# Shaping a nanobody for a DUF1573 domain

How can a binder grip a surface where greasy side chains lie among charges and exposed backbone? Covering a leucine is favorable, but covering an aspartate or a strand edge costs hydrogen bonds to water that need replacing. This site on a DUF1573 domain-containing protein from Flavobacteriaceae poses both problems.

Target: MKLKYILVSSLLLAFVFSMAQDKGSLVFDNTVCNYGTLKYGEYAECEFNFTNNGKSDLLINSVKSNSRSLTFKLTDSLILKNQKGKLIVIYDTNDEGPIRKTITIFSDGEPSVYTLSLKGRVLPKP

Starting nanobody: EVQLVESGGGLVQPGGSLRLSCAASGRTSNTRSQGWYRQAPGKGRELVAGITSDPGRTGYADSVKGRFTISRDNAKNTLYLQMNSLRPEDTAVYYCAFVRLLVSGNELDAEIYWGQGTLVTVSS

Computed backbone of the complex, before any changes:
Amino acid sequence: MKLKYILVSSLLLAFVFSMAQDKGSLVFDNTVCNYGTLKYGEYAECEFNFTNNGKSDLLINSVKSNSRSLTFKLTDSLILKNQKGKLIVIYDTNDEGPIRKTITIFSDGEPSVYTLSLKGRVLPKP
Amino acid sequence: EVQLVESGGGLVQPGGSLRLSCAASGRTSNTRSQGWYRQAPGKGRELVAGITSDPGRTGYADSVKGRFTISRDNAKNTLYLQMNSLRPEDTAVYYCAFVRLLVSGNELDAEIYWGQGTLVTVSS
């Protein structure tokens, strides 16, 4: 047991050294996008523009949502230092009713996690 | 699957030049960004040079800017790194990386494929 704790402590120390490296950091122009009121079946997208204002390049590891009604488009997941990027979020407007969704972006930057919100509603099928 | 084969590493004197190549094969669709990383002993892996998918913008670590040039040949699925004016601190294992974007339901994941690494040693 004591040897395990020593080895774990050594690994944690090495991990802390790795985390001291220069990292990227995303700055979003907006963190909330409102689709407004959409007709059933209408094409609908939201756009989140961002810039890597960090000290290094950044990799977006994943983009996840609490809704299956979203489709993501991301041109590149590698965001060079001082470069801009864009996340497009398409909503399936066959899913009628209110839109209250959260998007989570995971990255190798600092902070490593970003949260975005979607609002709006889809009118019932005519 | 993407398979990456690196070549061009070796021993070189300070001030010398090397050209690294990374040939990609297999499922290369959905490849977006590509890059060269390096890892020196006792250090983390760092991005040295990157190239985006559209438009093909390039970026470089400050330590190599002006000395290294990343390029690619889409017809050959090959990524290159031209390294000029090499310094002892450029000594590292160099890895190419291809980033694929995978869309699955309500998720988008970046999957990084790595080559085996090629050693560059710059020694007087």

Numbering is sequential along each chain, with no antibody scheme. All structures and binding effects here are computed rather than measured. Each candidate edits the nanobody's parent sequence, the best so far, and is compared with it.

## Ser33→Tyr + Glu107→Met

What follows from a ring in CDR1 and one less charge in CDR3? The calculation strongly disfavors the candidate and finds no reliable pose. Ser33 hydrogen-bonds to target Asp76 and touches Leu78, while Glu107 rests against target Lys64. Tyrosine may crowd the first spot, and methionine cannot complement lysine's charge.

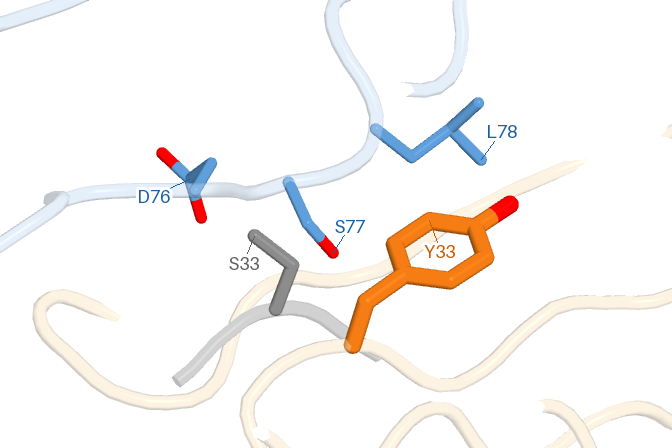
Ser33→Tyr beside target Asp76, Ser77 and Leu78, with the old side chain gray, the new orange and the target blue. Dashes in these pictures mark polar contacts in a single prediction; only those that persist from model to model count as bonds in the text.

## Gly50→Asp + Ser53→Thr

How does CDR2 take an acid and an extra methyl? Predicted affinity is far lower, and the binding geometry is uncertain. Gly50 lies near target Leu78 and Leu80, plausibly poor company for a charge. Threonine might also disturb Ser53's hydrogen bonds to target Thr75 and Asp76.

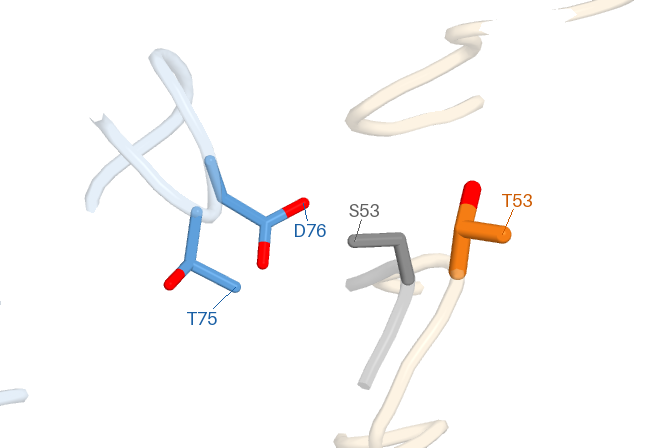
Ser53→Thr, overlaid on the earlier pose, with target Thr75 and Asp76.

## Ser33→Tyr + Ala110→Val

Does tyrosine fare differently with another partner? This pair is also far inferior by the score, with no dependable pose. Valine adds bulk where Ala110 pairs backbones with target Asn61. Tyr33, common to both candidates, is the likelier culprit, though it is never tested alone.

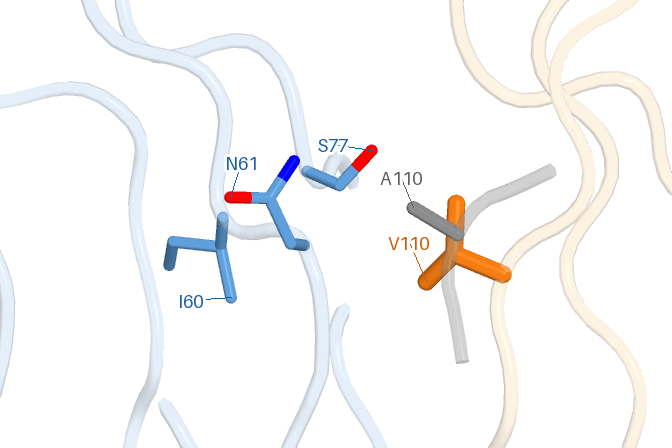
Ala110→Val, overlaid on the earlier pose, with target Ile60, Asn61 and Ser77.

## Ser53→Trp + Leu108→Val

What if one side chain grows and another shrinks? The combination is expected to hurt. Tryptophan gives up serine's hydrogen bonds and only grazes target Asp76. Leu108 nestles among target Val63, Phe72 and Leu74; the shorter valine keeps the backbone bond to Val63 but packs against Phe72 alone.

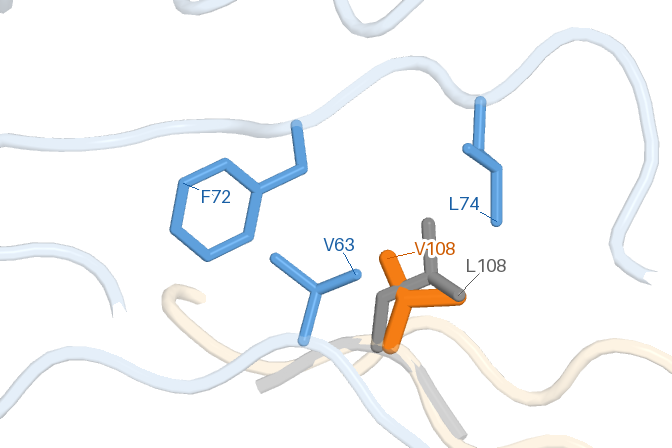
Leu108→Val with target Val63, Phe72 and Leu74.

## Gly105→Pro + Asn106→Gly

What does rearranging CDR3's flexibility do? The calculation favors it, making this the parent sequence. Pro105 lies against target Arg68, whereas Gly105 only skimmed Leu70. Gly106 gives up asparagine's contact with target Ser67 but pairs backbones with Leu70 as well as Ser65. Binder Glu107 also gains a salt bridge to target Lys64. Proline may stiffen a turn that glycine lets approach closely.

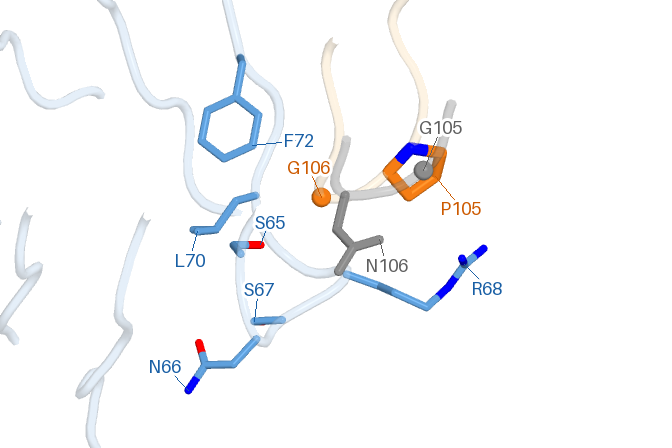
Gly105→Pro + Asn106→Gly with target Ser65, Arg68, Leu70 and neighbors.

## Ser53→Val + Arg57→Ala

How much do these polar CDR2 residues matter? Predicted affinity is about unchanged, and the parent sequence stays. Valine loses the hydrogen bonds to target Thr75 and Asp76, and alanine drops arginine's faint contacts around target Gln83. Both seem dispensable, although new packing between binder Leu47 and target Leu78 may compensate.

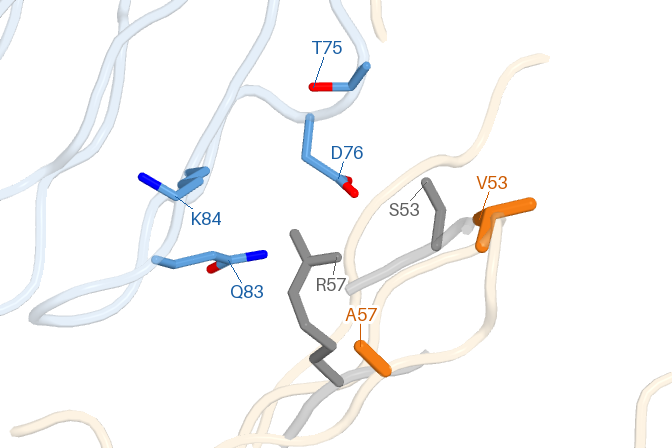
Ser53→Val + Arg57→Ala with target Thr75, Asp76, Gln83 and Lys84.

## Ser33→Thr + Val99→Phe

Is there room for more carbon in CDR1 and CDR3? The candidate is superior by the score, and both edits carry forward. Thr33 hydrogen-bonds to target Asp76 and keeps serine's contact with Leu78, adding packing against Asp76. Phe99 reaches target Leu59, which valine hardly touched. Either could supply the gain by covering more surface.

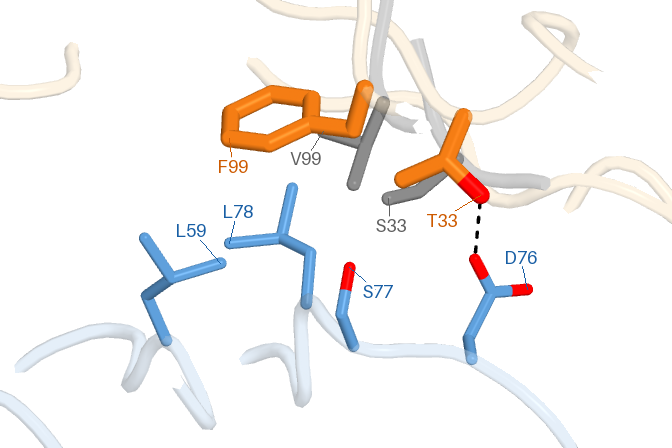
Ser33→Thr + Val99→Phe with target Leu59, Asp76, Ser77 and Leu78.

## Pro105→Asp + Gly106→Leu

Can a charge pair replace the proline–glycine turn? The swap is expected to hurt greatly. Asp105 forms a salt bridge with target Arg68, and Leu106 packs against Ser67 and Arg68. However, the backbone bond to target Leu70 disappears, as does binder Asp109's salt bridge to target Lys64. Loop shape apparently outweighs the new contacts.

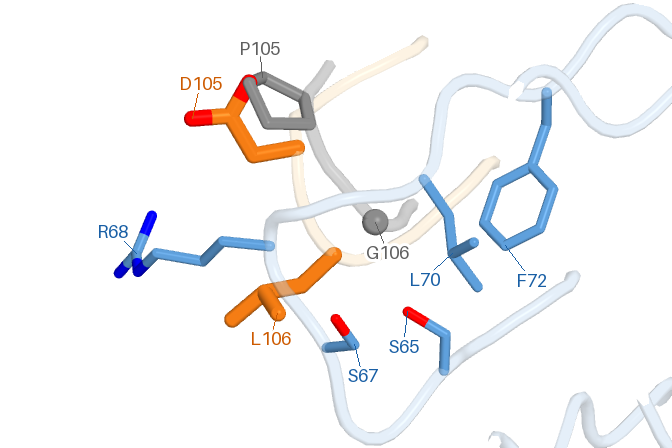
Pro105→Asp + Gly106→Leu with target Ser65, Ser67, Arg68, Leu70 and Phe72.

## Gly59→Phe + Ala110→His

What happens when rings replace two small residues? Predicted affinity falls sharply. Phe59 in CDR2 reaches target Asp57, Leu78 and Leu80, and His110 hydrogen-bonds to Ser77 and Asn61. Yet alanine's backbone pairing with Asn61 is lost, and binder Ile-sized Leu101 leaves target Leu74. The added bulk may pry CDR3 out of place.

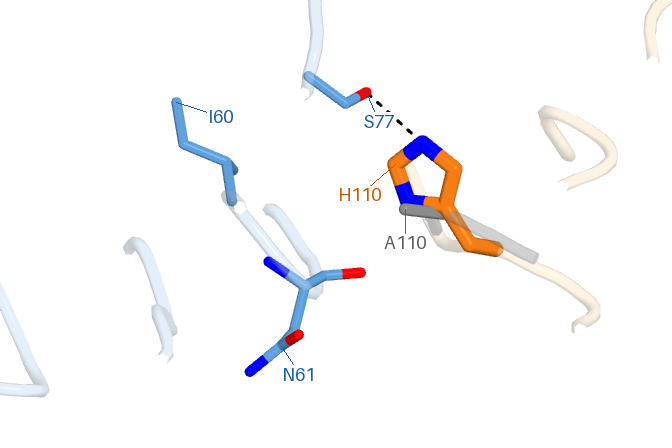
Ala110→His with target Ile60, Asn61 and Ser77.

## Arg57→Phe + Ile112→Asp

How sensitive are two lightly engaged positions? The candidate is heavily disfavored by the calculation and lacks a trustworthy pose. Arg57 lies against target Gln83, and Ile112 brushes target Leu59. An acid beside leucine could be costly, but such sparse contacts do not explain so large a drop.

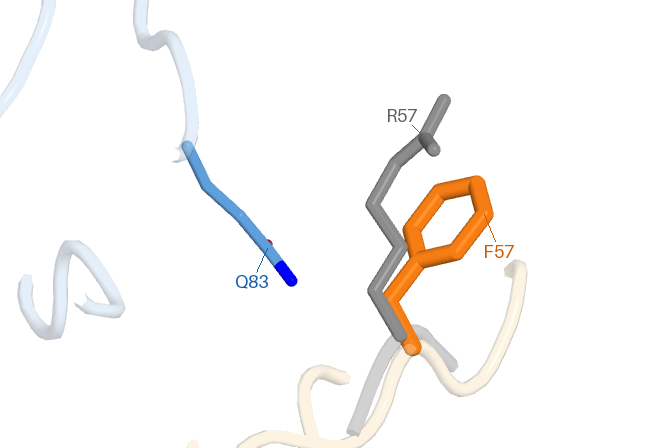
Arg57→Phe, overlaid on the earlier pose, with target Gln83.

## Gly50→Glu + Leu101→Met

What about a longer acid at 50, with a flexible chain at 101? The result is far inferior by the score. Met101 extends leucine's contact with target Leu74 to Asp76 and Ser77. But Glu50 puts negative charge near target Asp76, and binder Thr33 loses its bond to that residue. Repulsion is a plausible cause, consistent with the Asp50 candidate.

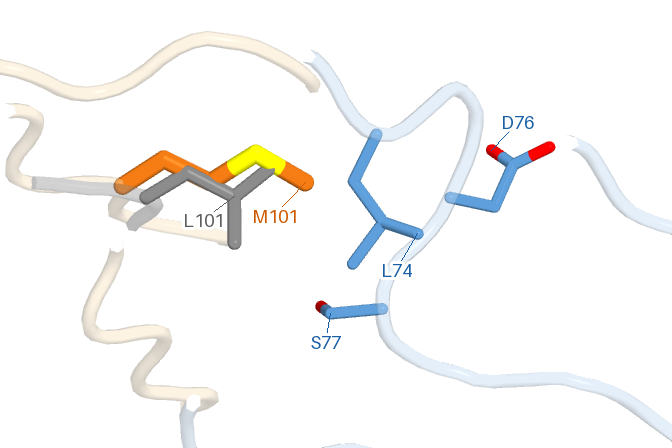
Leu101→Met with target Leu74, Asp76 and Ser77.

## Leu101→Gly + Leu108→Arg

Can CDR3 do without these leucines? Replacing them is expected to hurt severely. Both packed against target Leu74, and neither replacement holds a steady contact. The pose shifts, breaking binder Thr33's bond to target Asp76. Glycine offers no side chain and arginine brings charge, so the pair probably removes a hydrophobic anchor.

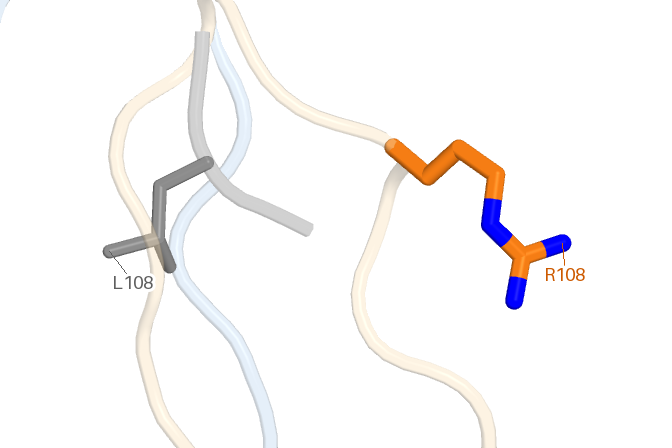
Leu108→Arg, with the old binder overlaid on the new pose and no target residue near enough to draw.

## Thr33→Val + Phe99→Tyr

What if one hydroxyl is removed and another added? Predicted affinity is lower. Valine has threonine's shape but cannot hydrogen-bond to target Asp76, and it loses steady contact. Tyr99 leaves target Leu59 and only skims Ser77 and Leu78. Each edit seems to mismatch the polarity of its surroundings.

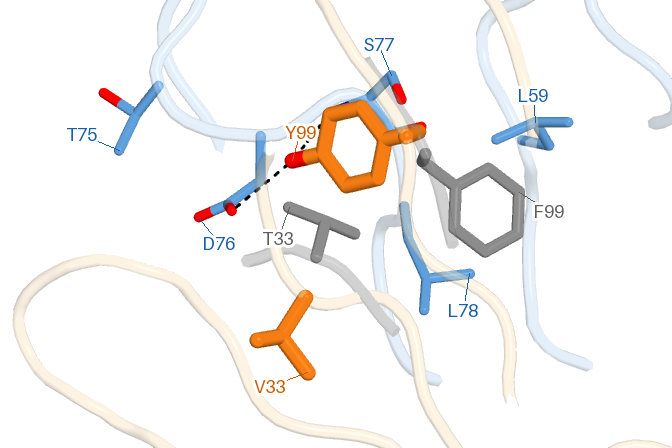
Thr33→Val + Phe99→Tyr with target Leu59, Asp76, Leu78 and neighbors.

## Leu108→Ile + Ala110→Tyr

How does CDR3 handle an isomer and a larger neighbor? The calculation disfavors them by a wide margin. Both backbone pairings survive, and Tyr110 reaches target Leu74 and Ser77. However, binder Ile108 and Leu101 both lose contact with Leu74, suggesting that the ring displaces better packing.

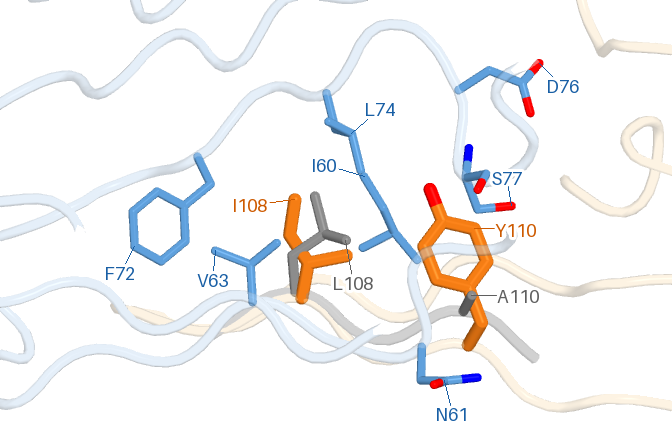
Leu108→Ile + Ala110→Tyr with target Asn61, Val63, Phe72, Leu74, Ser77 and neighbors.

## Thr58→Val + Phe99→Ile

Must position 99 be aromatic? The candidate is roughly level by the score, so the parent sequence stands. Isoleucine packs against target Leu59 as phenylalanine does, suggesting that a sizable nonpolar group suffices. In CDR2, Val58 is as marginal near target Leu80 as threonine was.

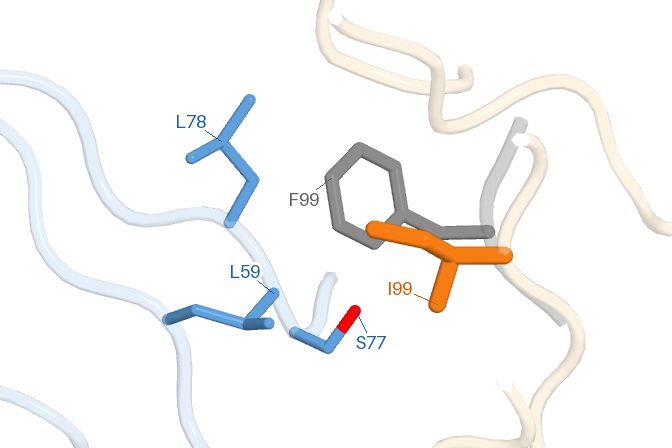
Phe99→Ile with target Leu59, Ser77 and Leu78.

## Asp54→Arg + Leu101→Ile

What comes of reversing a CDR2 charge and rebranching a leucine? Predicted affinity is higher, and this becomes the parent sequence. Ile101 keeps target Leu74 and adds Asp76 and Ser77, while binder Phe99 gains target Leu78. Residue 54 scarcely touches Asp76 in either form, but the reversal may relieve repulsion. Met101 made the same contacts as Ile101, so those alone guarantee nothing.

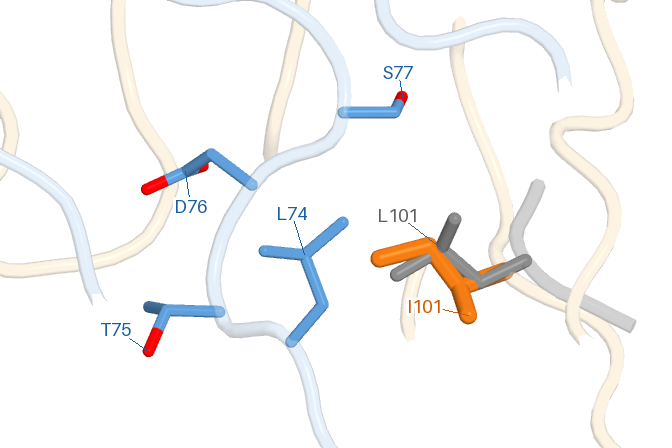
Leu101→Ile with target Leu74, Thr75, Asp76 and Ser77.

## Thr52→Val + Ala110→Val

How do two valines suit this interface? They are inferior by the score. Val52 in CDR2 keeps target Leu80 but loses threonine's packing against Asp76. Val110 retains Asn61 and adds Ser77, yet binder Phe99 and Ile101 lose target Leu78 and Asp76, respectively. Even modest bulk at 110 may unsettle its neighbors.

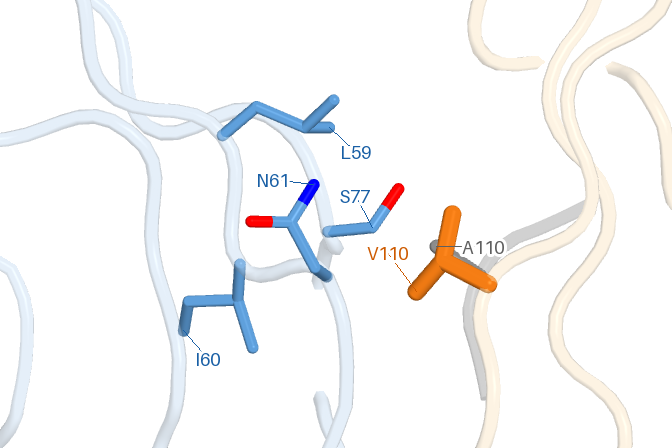
Ala110→Val with target Leu59, Ile60, Asn61 and Ser77.

## What the target asks of a binder

The best design carries Ser33→Thr + Asp54→Arg + Val99→Phe + Leu101→Ile + Gly105→Pro + Asn106→Gly. It is far superior to the start by the score, with a confidently predicted interface.

Final nanobody: EVQLVESGGGLVQPGGSLRLSCAASGRTSNTRTQGWYRQAPGKGRELVAGITSRPGRTGYADSVKGRFTISRDNAKNTLYLQMNSLRPEDTAVYYCAFFRILVSPGELDAEIYWGQGTLVTVSS

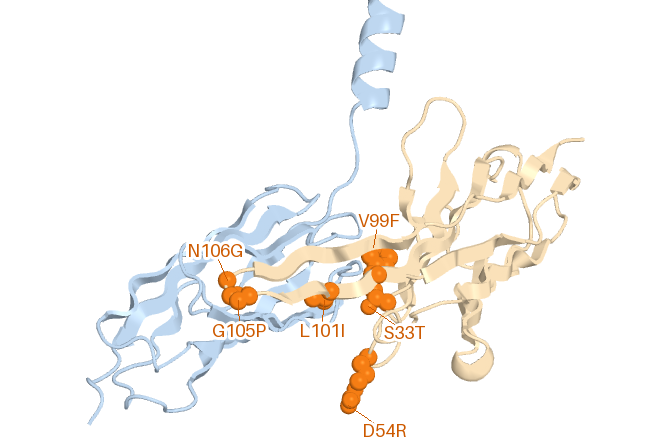
The final complex, with the target pale blue, the binder pale orange and changed side chains as orange spheres.

The predictions favor a CDR3 whose backbone pairs with target Asn61, Val63, Ser65 and Leu70, using a Pro105–Gly106 turn and a small Ala110. They favor nonpolar side chains on the hydrophobic surface: Leu108 against target Val63, Phe72 and Leu74, Ile101 against Leu74, and phenylalanine or isoleucine at 99 against Leu59.

Around target Asp76, they favor small hydroxyl-bearing residues, particularly binder Thr33 and Thr52, while Ser53 appears more replaceable. Binder Glu107 and Asp109 complement target Lys64, and framework Asp62 meets target Lys81.

The calculations argue against acids at binder position 50, tyrosine at 33, bulk at 110, and new contacts that displace existing packing or backbone bonds. Because every edit comes paired, these preferences for single positions remain inferences.